The target is the RNA polymerase subunit sigma-70 from Pseudomonadota.

Target sequence: MSDTDPRAQIISLLPRLRRFAHGLTRDGQQADDLVQSACLKALERWHQYQADTNLASWMFRIVQTTWLDEYRARQRHKTDANSDALPEQTGEDGRQVVERRSELRAVRDALQRLPQDQREVLMLVTVDGLTYQEAAQALGIPAGTVMSRLARARIKLANALSGKGD

Starting binder sequence: MIEFEDIDFDNLTPEELNEYMRELEKELSEHAKKHGENSPDGELFEKMRKVLRRFPKEVEFGDLTDTELFWLRILFLAFKKYLKEREQ

Structure prediction before any mutation:
Amino acid sequence: MSDTDPRAQIISLLPRLRRFAHGLTRDGQQADDLVQSACLKALERWHQYQADTNLASWMFRIVQTTWLDEYRARQRHKTDANSDALPEQTGEDGRQVVERRSELRAVRDALQRLPQDQREVLMLVTVDGLTYQEAAQALGIPAGTVMSRLARARIKLANALSGKGD
Amino acid sequence: MIEFEDIDFDNLTPEELNEYMRELEKELSEHAKKHGENSPDGELFEKMRKVLRRFPKEVEFGDLTDTELFWLRILFLAFKKYLKEREQ
């Protein structure tokens, strides 16, 4: 009955938080860990949530900043290996790789290779259904930036995938 | 033309996804013609149509792994919602 319990409100968002986290981490297990960390931070910081604002945007912000903090920590500990390239696709779980599934791998690879800022807006607006203003609030960027990143993401996907059948 | 409401990402079954992707391919073809193949929007619609057409007819959508379904749903929504924004 009451939606004022912070745990109940956060639990209702879990499927949406998991989808967003999966888009950020590009790995379902890492996404679960990220959501767990973000939920713990949200409960610790619940007094900072302004009840007249969008809870989902606030939670998406916590997920995104938690991910960025982890990314920054990894960059500080990165050795002098010559790789400053995008994360390489590690070997997939071999159980699911089948030669006939090359188009499905291409889709996953194209989405995973999107720049992070483009993937974030795709996950919030296209997948989760936030308005441009709600996504802008979650990411701390102008709404026009959300629109331009989304447009670029769609173009990049179409370009990357339309050339695969040479 | 089929009008799509907000699609529930988590409840989009593989069979529904297959049907919706085939419908989207047709819609993209129609809109590419309306905008002209040489216009920026027409070129993009045609690229999106070609992407959707490359899925083999014998790919068993019921055999998709959860990971494959996750990314394929995202691709479909990206193209579908772009088309909706550009409808006249």

Every structure here is a computed model of binder and target together, and every binding outcome is a prediction drawn from such models, not a measurement.

What does L44F do to the starting binder, our first baseline, where L44 in the second helix rests against target I155? The change is predicted to be very harmful. No reliable placement on the target emerges, perhaps because the ring fits poorly in leucine's space.

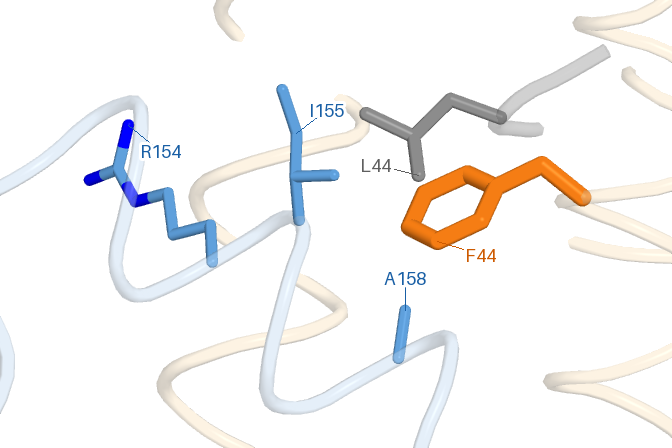
L44F near target R154, I155 and A158, with the old side chain gray, the new one orange and the target's residues blue. Only one of the repeated predictions is pictured each time, with dashes for its possible hydrogen bonds; the text counts only contacts that most of the models share.

Binder W71, in the third helix, lies against target G23, R108, L111 and Q112, so how does W71L fare? It is a far poorer predicted binder, with no dependable bound arrangement. Leucine is hydrophobic too, but probably cannot span the surface that tryptophan covers.

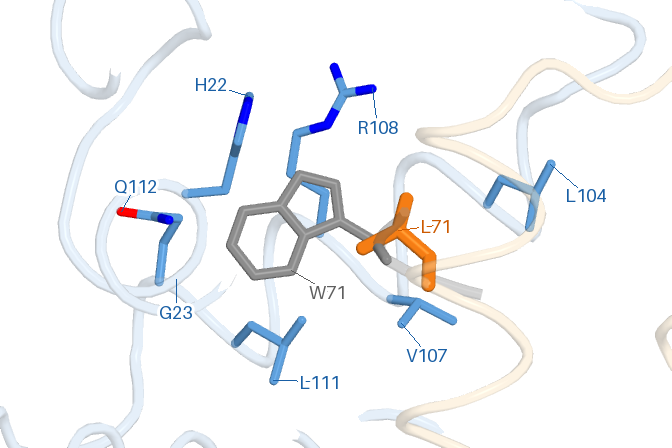
W71L among target H22, G23, L104, V107, R108, L111 and Q112.

What about K47Y, at a second-helix lysine that hydrogen-bonds to target N159 and leans on S162? This is predicted to be very harmful, and the binder's position becomes uncertain. A rigid tyrosine may be unable to reach the polar partner that flexible lysine finds.

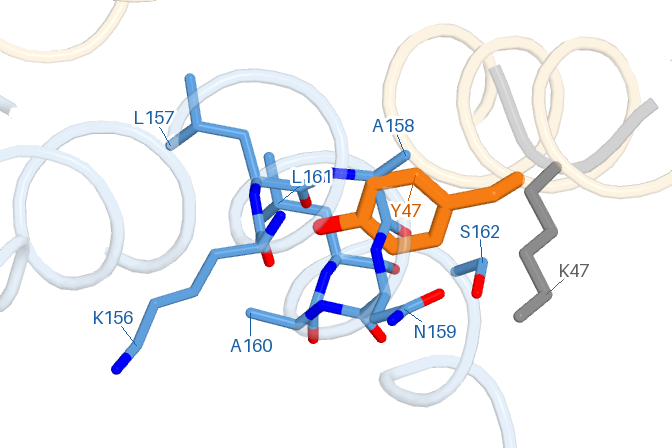
K47Y laid onto the baseline's pose, beside target residues K156 through S162.

How does the binder take F79V, in the third helix, where the phenylalanine sits on target A158? The design is a much poorer predicted binder and has no convincing fit. Valine probably falls short of the small alanine, and its branched shape is also less suited to a helix.

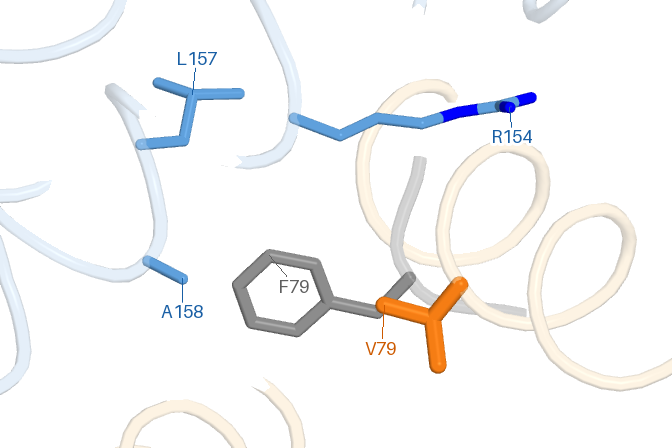
F79V laid onto the baseline's pose, near target R154, L157 and A158.

Binder E58, in the second helix, only grazes target R100, so what comes of E58M? The change is predicted to be helpful, and this design becomes the baseline. M58 settles against target R100, E103 and L104. Its flexible, nonpolar chain likely suits the leucine and the carbon stems of the charged residues, while also removing a negative charge near E103.

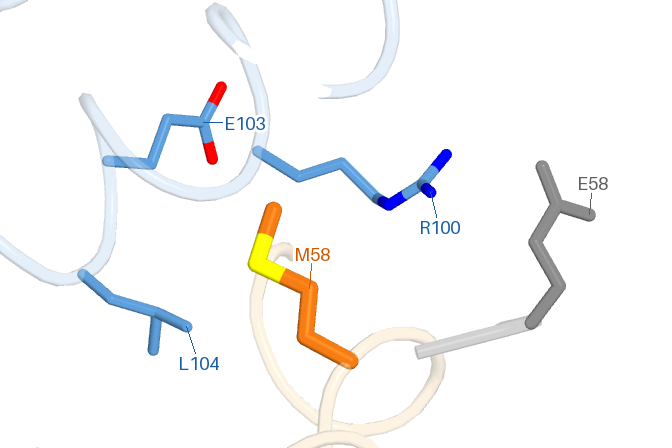
E58M with target R100, E103 and L104, the old binder laid onto the new pose.

With M58 in place, what happens when K47Y again replaces the lysine that meets target N159 and S162? The result is a far poorer predicted binder, again without a trustworthy placement. The same outcome in both backgrounds suggests that tyrosine is a local mismatch.

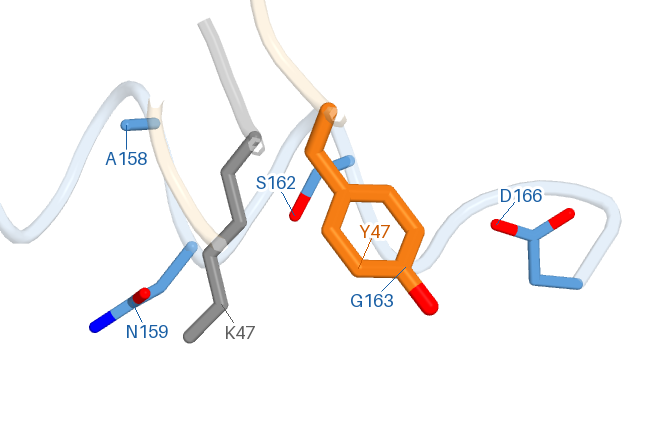
K47Y laid onto the baseline's pose, near target A158, N159, S162, G163 and D166.

What does L77F bring to the third helix, where leucine brushes target T126 and V127? It is predicted to be harmful. F77 keeps only the faint touch on T126, while binder L72 gains packing against target L104 and binder F55 loses it. The ring may shift neighboring side chains without adding a useful contact itself.

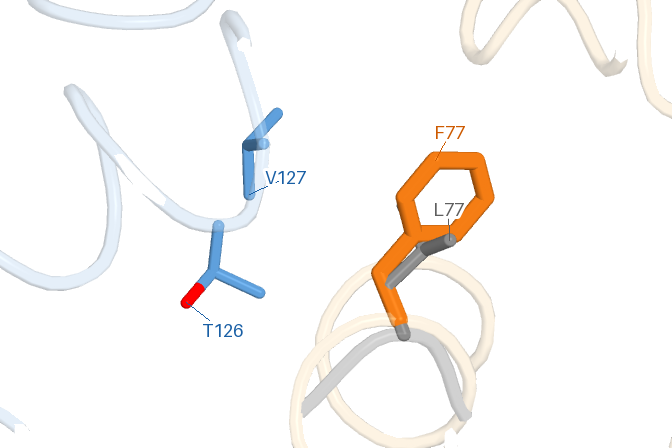
L77F beside target T126 and V127.

How does L44F, replacing the leucine on target I155, play out in the baseline carrying M58? It gives a poorer predicted binder. This time the complex is defined, with F44 touching both target I155 and A158. The added contact does not explain the loss, though an awkward fit for the ring would agree with both attempts.

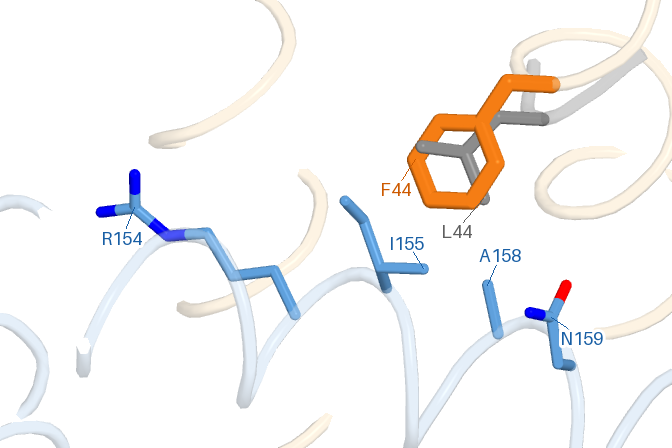
L44F with target R154, I155, A158 and N159.

Binder Y82, in the third helix, lies along target R154, so what follows from Y82R? The change is predicted to be very harmful and leaves the complex poorly defined. An aromatic face is a good partner for arginine, whereas a second arginine probably repels it.

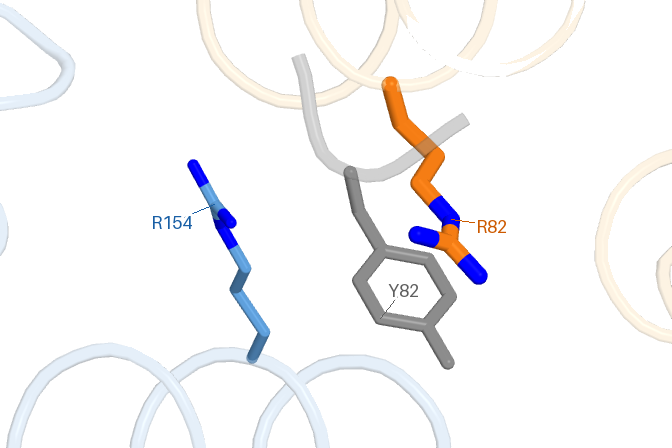
Y82R next to target R154.

What is the effect of L72K, at a third-helix leucine that only skims target L104 and V107? This design is a much poorer predicted binder, with no reliable placement. Lysine likely puts a charge in hydrophobic surroundings, and the leucine may also support the binder's own fold. Light contact does not make a position free to change.

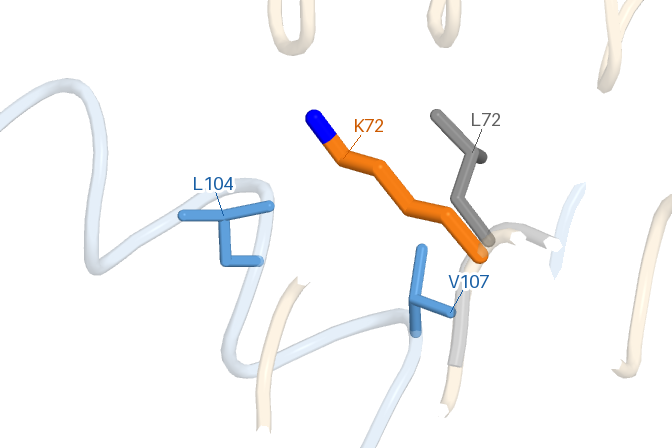
L72K near target L104 and V107.

Binder K81, in the third helix, hydrogen-bonds to the backbone of target V125 and T126 and rests on T126, so where does K81S lead? It yields a better predicted binder and joins M58 in the baseline. S81 hydrogen-bonds to target R154, while binder R54 loses a salt bridge to target E103. A small, neutral hydroxyl plausibly suits the neighborhood of R154 better than another positive charge.

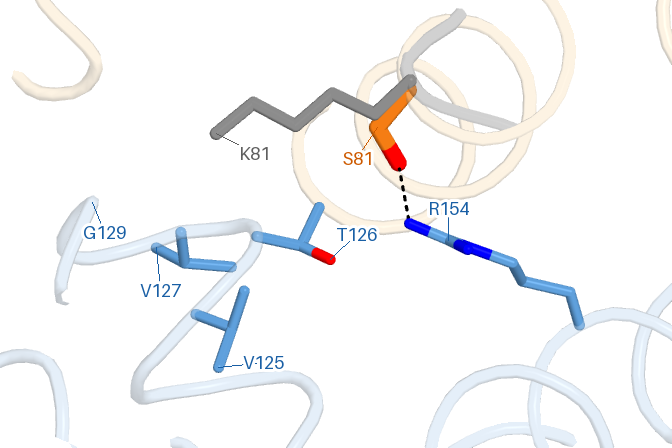
K81S among target V125, T126, V127, G129 and R154.

What does K50R do at a second-helix position with no lasting target contact? It is predicted to be harmless, with no gain, so the baseline stands. Arginine finds no steady partner either, and keeping the charge probably leaves little altered.

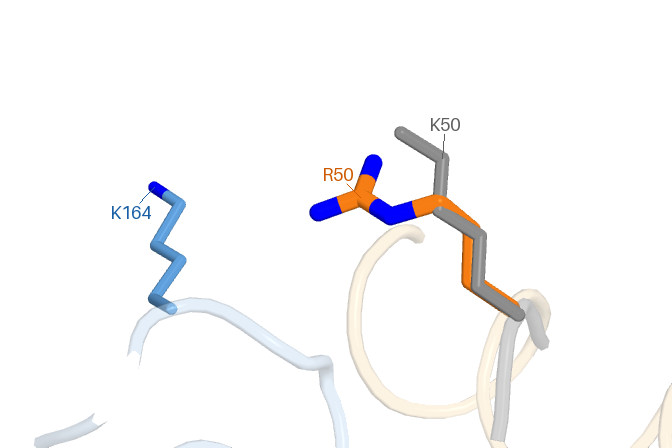
K50R with target K164.

How about G62Y, at a loop glycine that makes no consistent contact with the target? Predicted binding is about the same, and the change is not kept. Y62 lies against target R100 and hydrogen-bonds to it, but the loss of glycine's backbone freedom may offset those contacts.

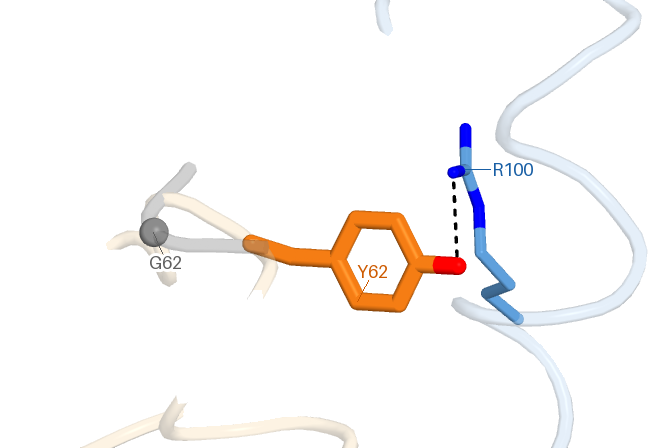
G62Y beside target R100.

Binder F9 reaches from a loop to target R19 and V127, so how does F9L turn out? The design is a poorer predicted binder. L9 touches the same residues, so the partners alone do not explain it. A flat aromatic ring may simply cover the arginine better.

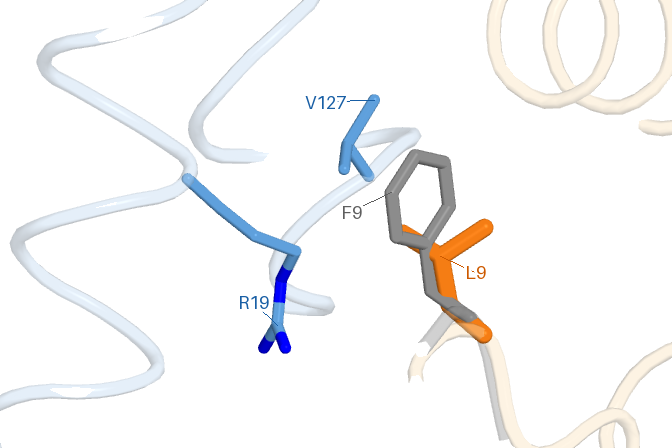
F9L with target R19 and V127.

What happens with T67D, where the third-helix threonine has no regular target partner? The change is predicted to be harmless but no improvement, and is left behind. D67 lightly touches target H22 and R108. Binder D10 gains packing on target R19 as binder F70 loses it, and binder R54 regains its salt bridge to target E103. These shifts may cancel out.

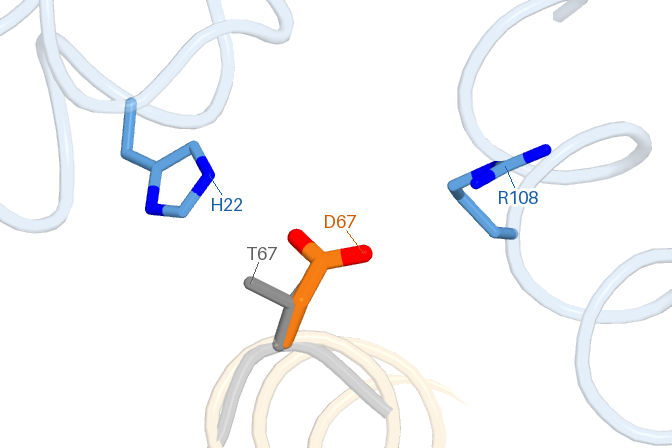
T67D near target H22 and R108.

Binder L64 sits in a loop against target L104, so what does L64V do? It is predicted to be harmless, and the baseline stays. V64 still meets L104, suggesting that a smaller hydrophobic group suffices. Here too, binder R54 pairs with target E103 and binder F70 loses its packing on target R19.

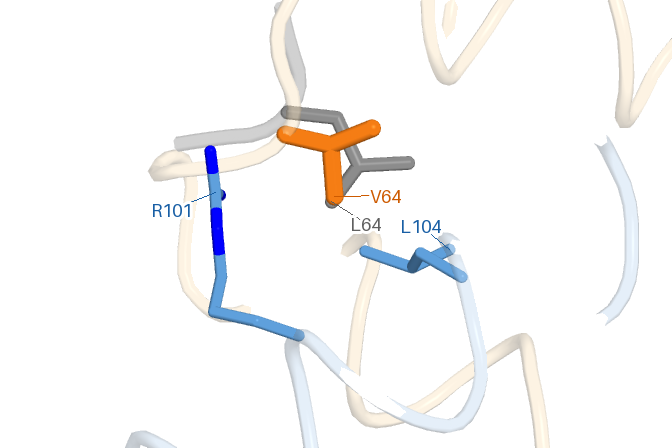
L64V beside target R101 and L104.

What results from M48F, at a second-helix methionine resting on target A158? This makes a poorer predicted binder. F48 touches target R154 and A158, and binder K47, W71 and S81 gain contacts with target A158, R26 and T126, respectively. Binder F79, however, loses A158, so the new ring may displace a more valuable one.

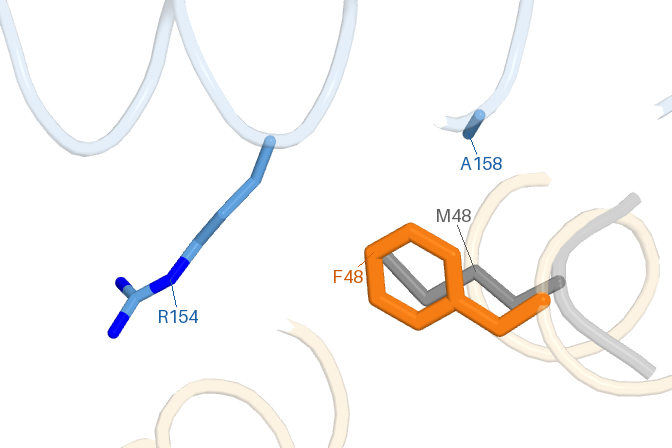
M48F with target R154 and A158.

Binder D63, in a loop, forms a salt bridge with target R100 and hydrogen-bonds through its backbone to target R101, so how does D63Y fare? It is predicted to be harmful. The backbone bond survives, but the salt bridge disappears, which is the likely cost. Binder M48 and F70 also lose their packing on target A158 and R19, respectively.

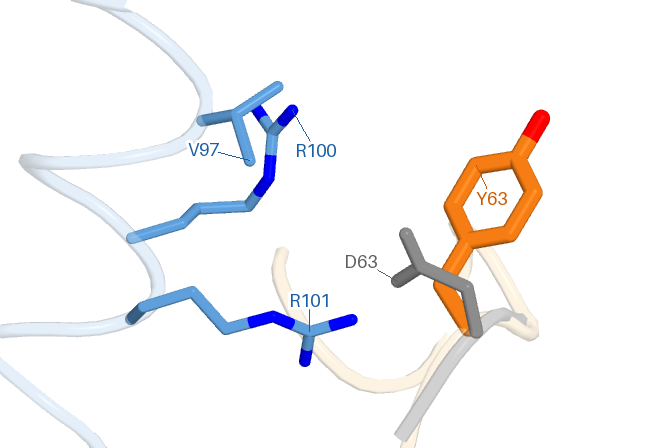
D63Y near target V97, R100 and R101.

The best design overall carries E58M+K81S and is a better predicted binder than the start.

Final binder sequence: MIEFEDIDFDNLTPEELNEYMRELEKELSEHAKKHGENSPDGELFEKMRKVLRRFPKMVEFGDLTDTELFWLRILFLAFKSYLKEREQ

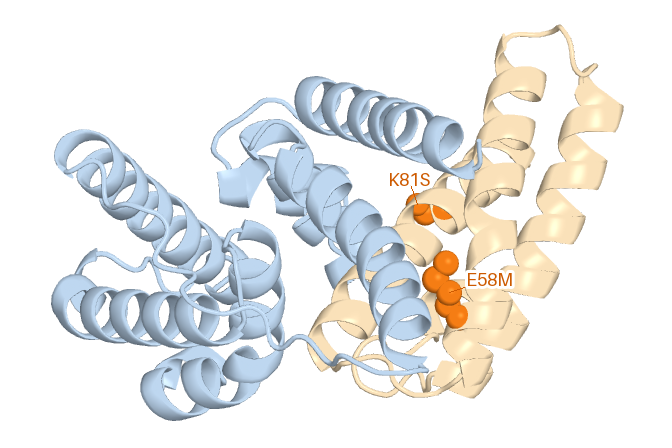
The whole final complex, with the target pale blue, the binder pale orange and the side chains that differ from the start as orange spheres.

Against this target, the predictions favor aromatic side chains at four binder positions: W71 across target G23, R108, L111 and Q112, F79 on target L157 and A158, Y82 on target R154, and F9 on target R19 and V127. They favor nonaromatic hydrophobic residues at binder L44, M48, L72 and L77, and methionine over glutamate at position 58, facing target R100, E103 and L104. Binder position 64 accepts leucine or valine.

Among polar contacts, the predictions favor binder K47 for target N159, binder D63 for target R100, and a small, neutral S81 for target R154. Binder I74 and L75 add hydrophobic packing in the models, and binder D10, E68 and E85 pair with target arginines, though no design tests these positions.

The predictions argue against shrinking the aromatic anchors, placing rings at binder positions 44, 47, 48, 63 or 77, and putting positive charge beside target R154 or the hydrophobic L104 and V107. They also show that extra contacts alone do not ensure a better predicted binder, so each side chain is best judged by its fit, its charge and what it displaces.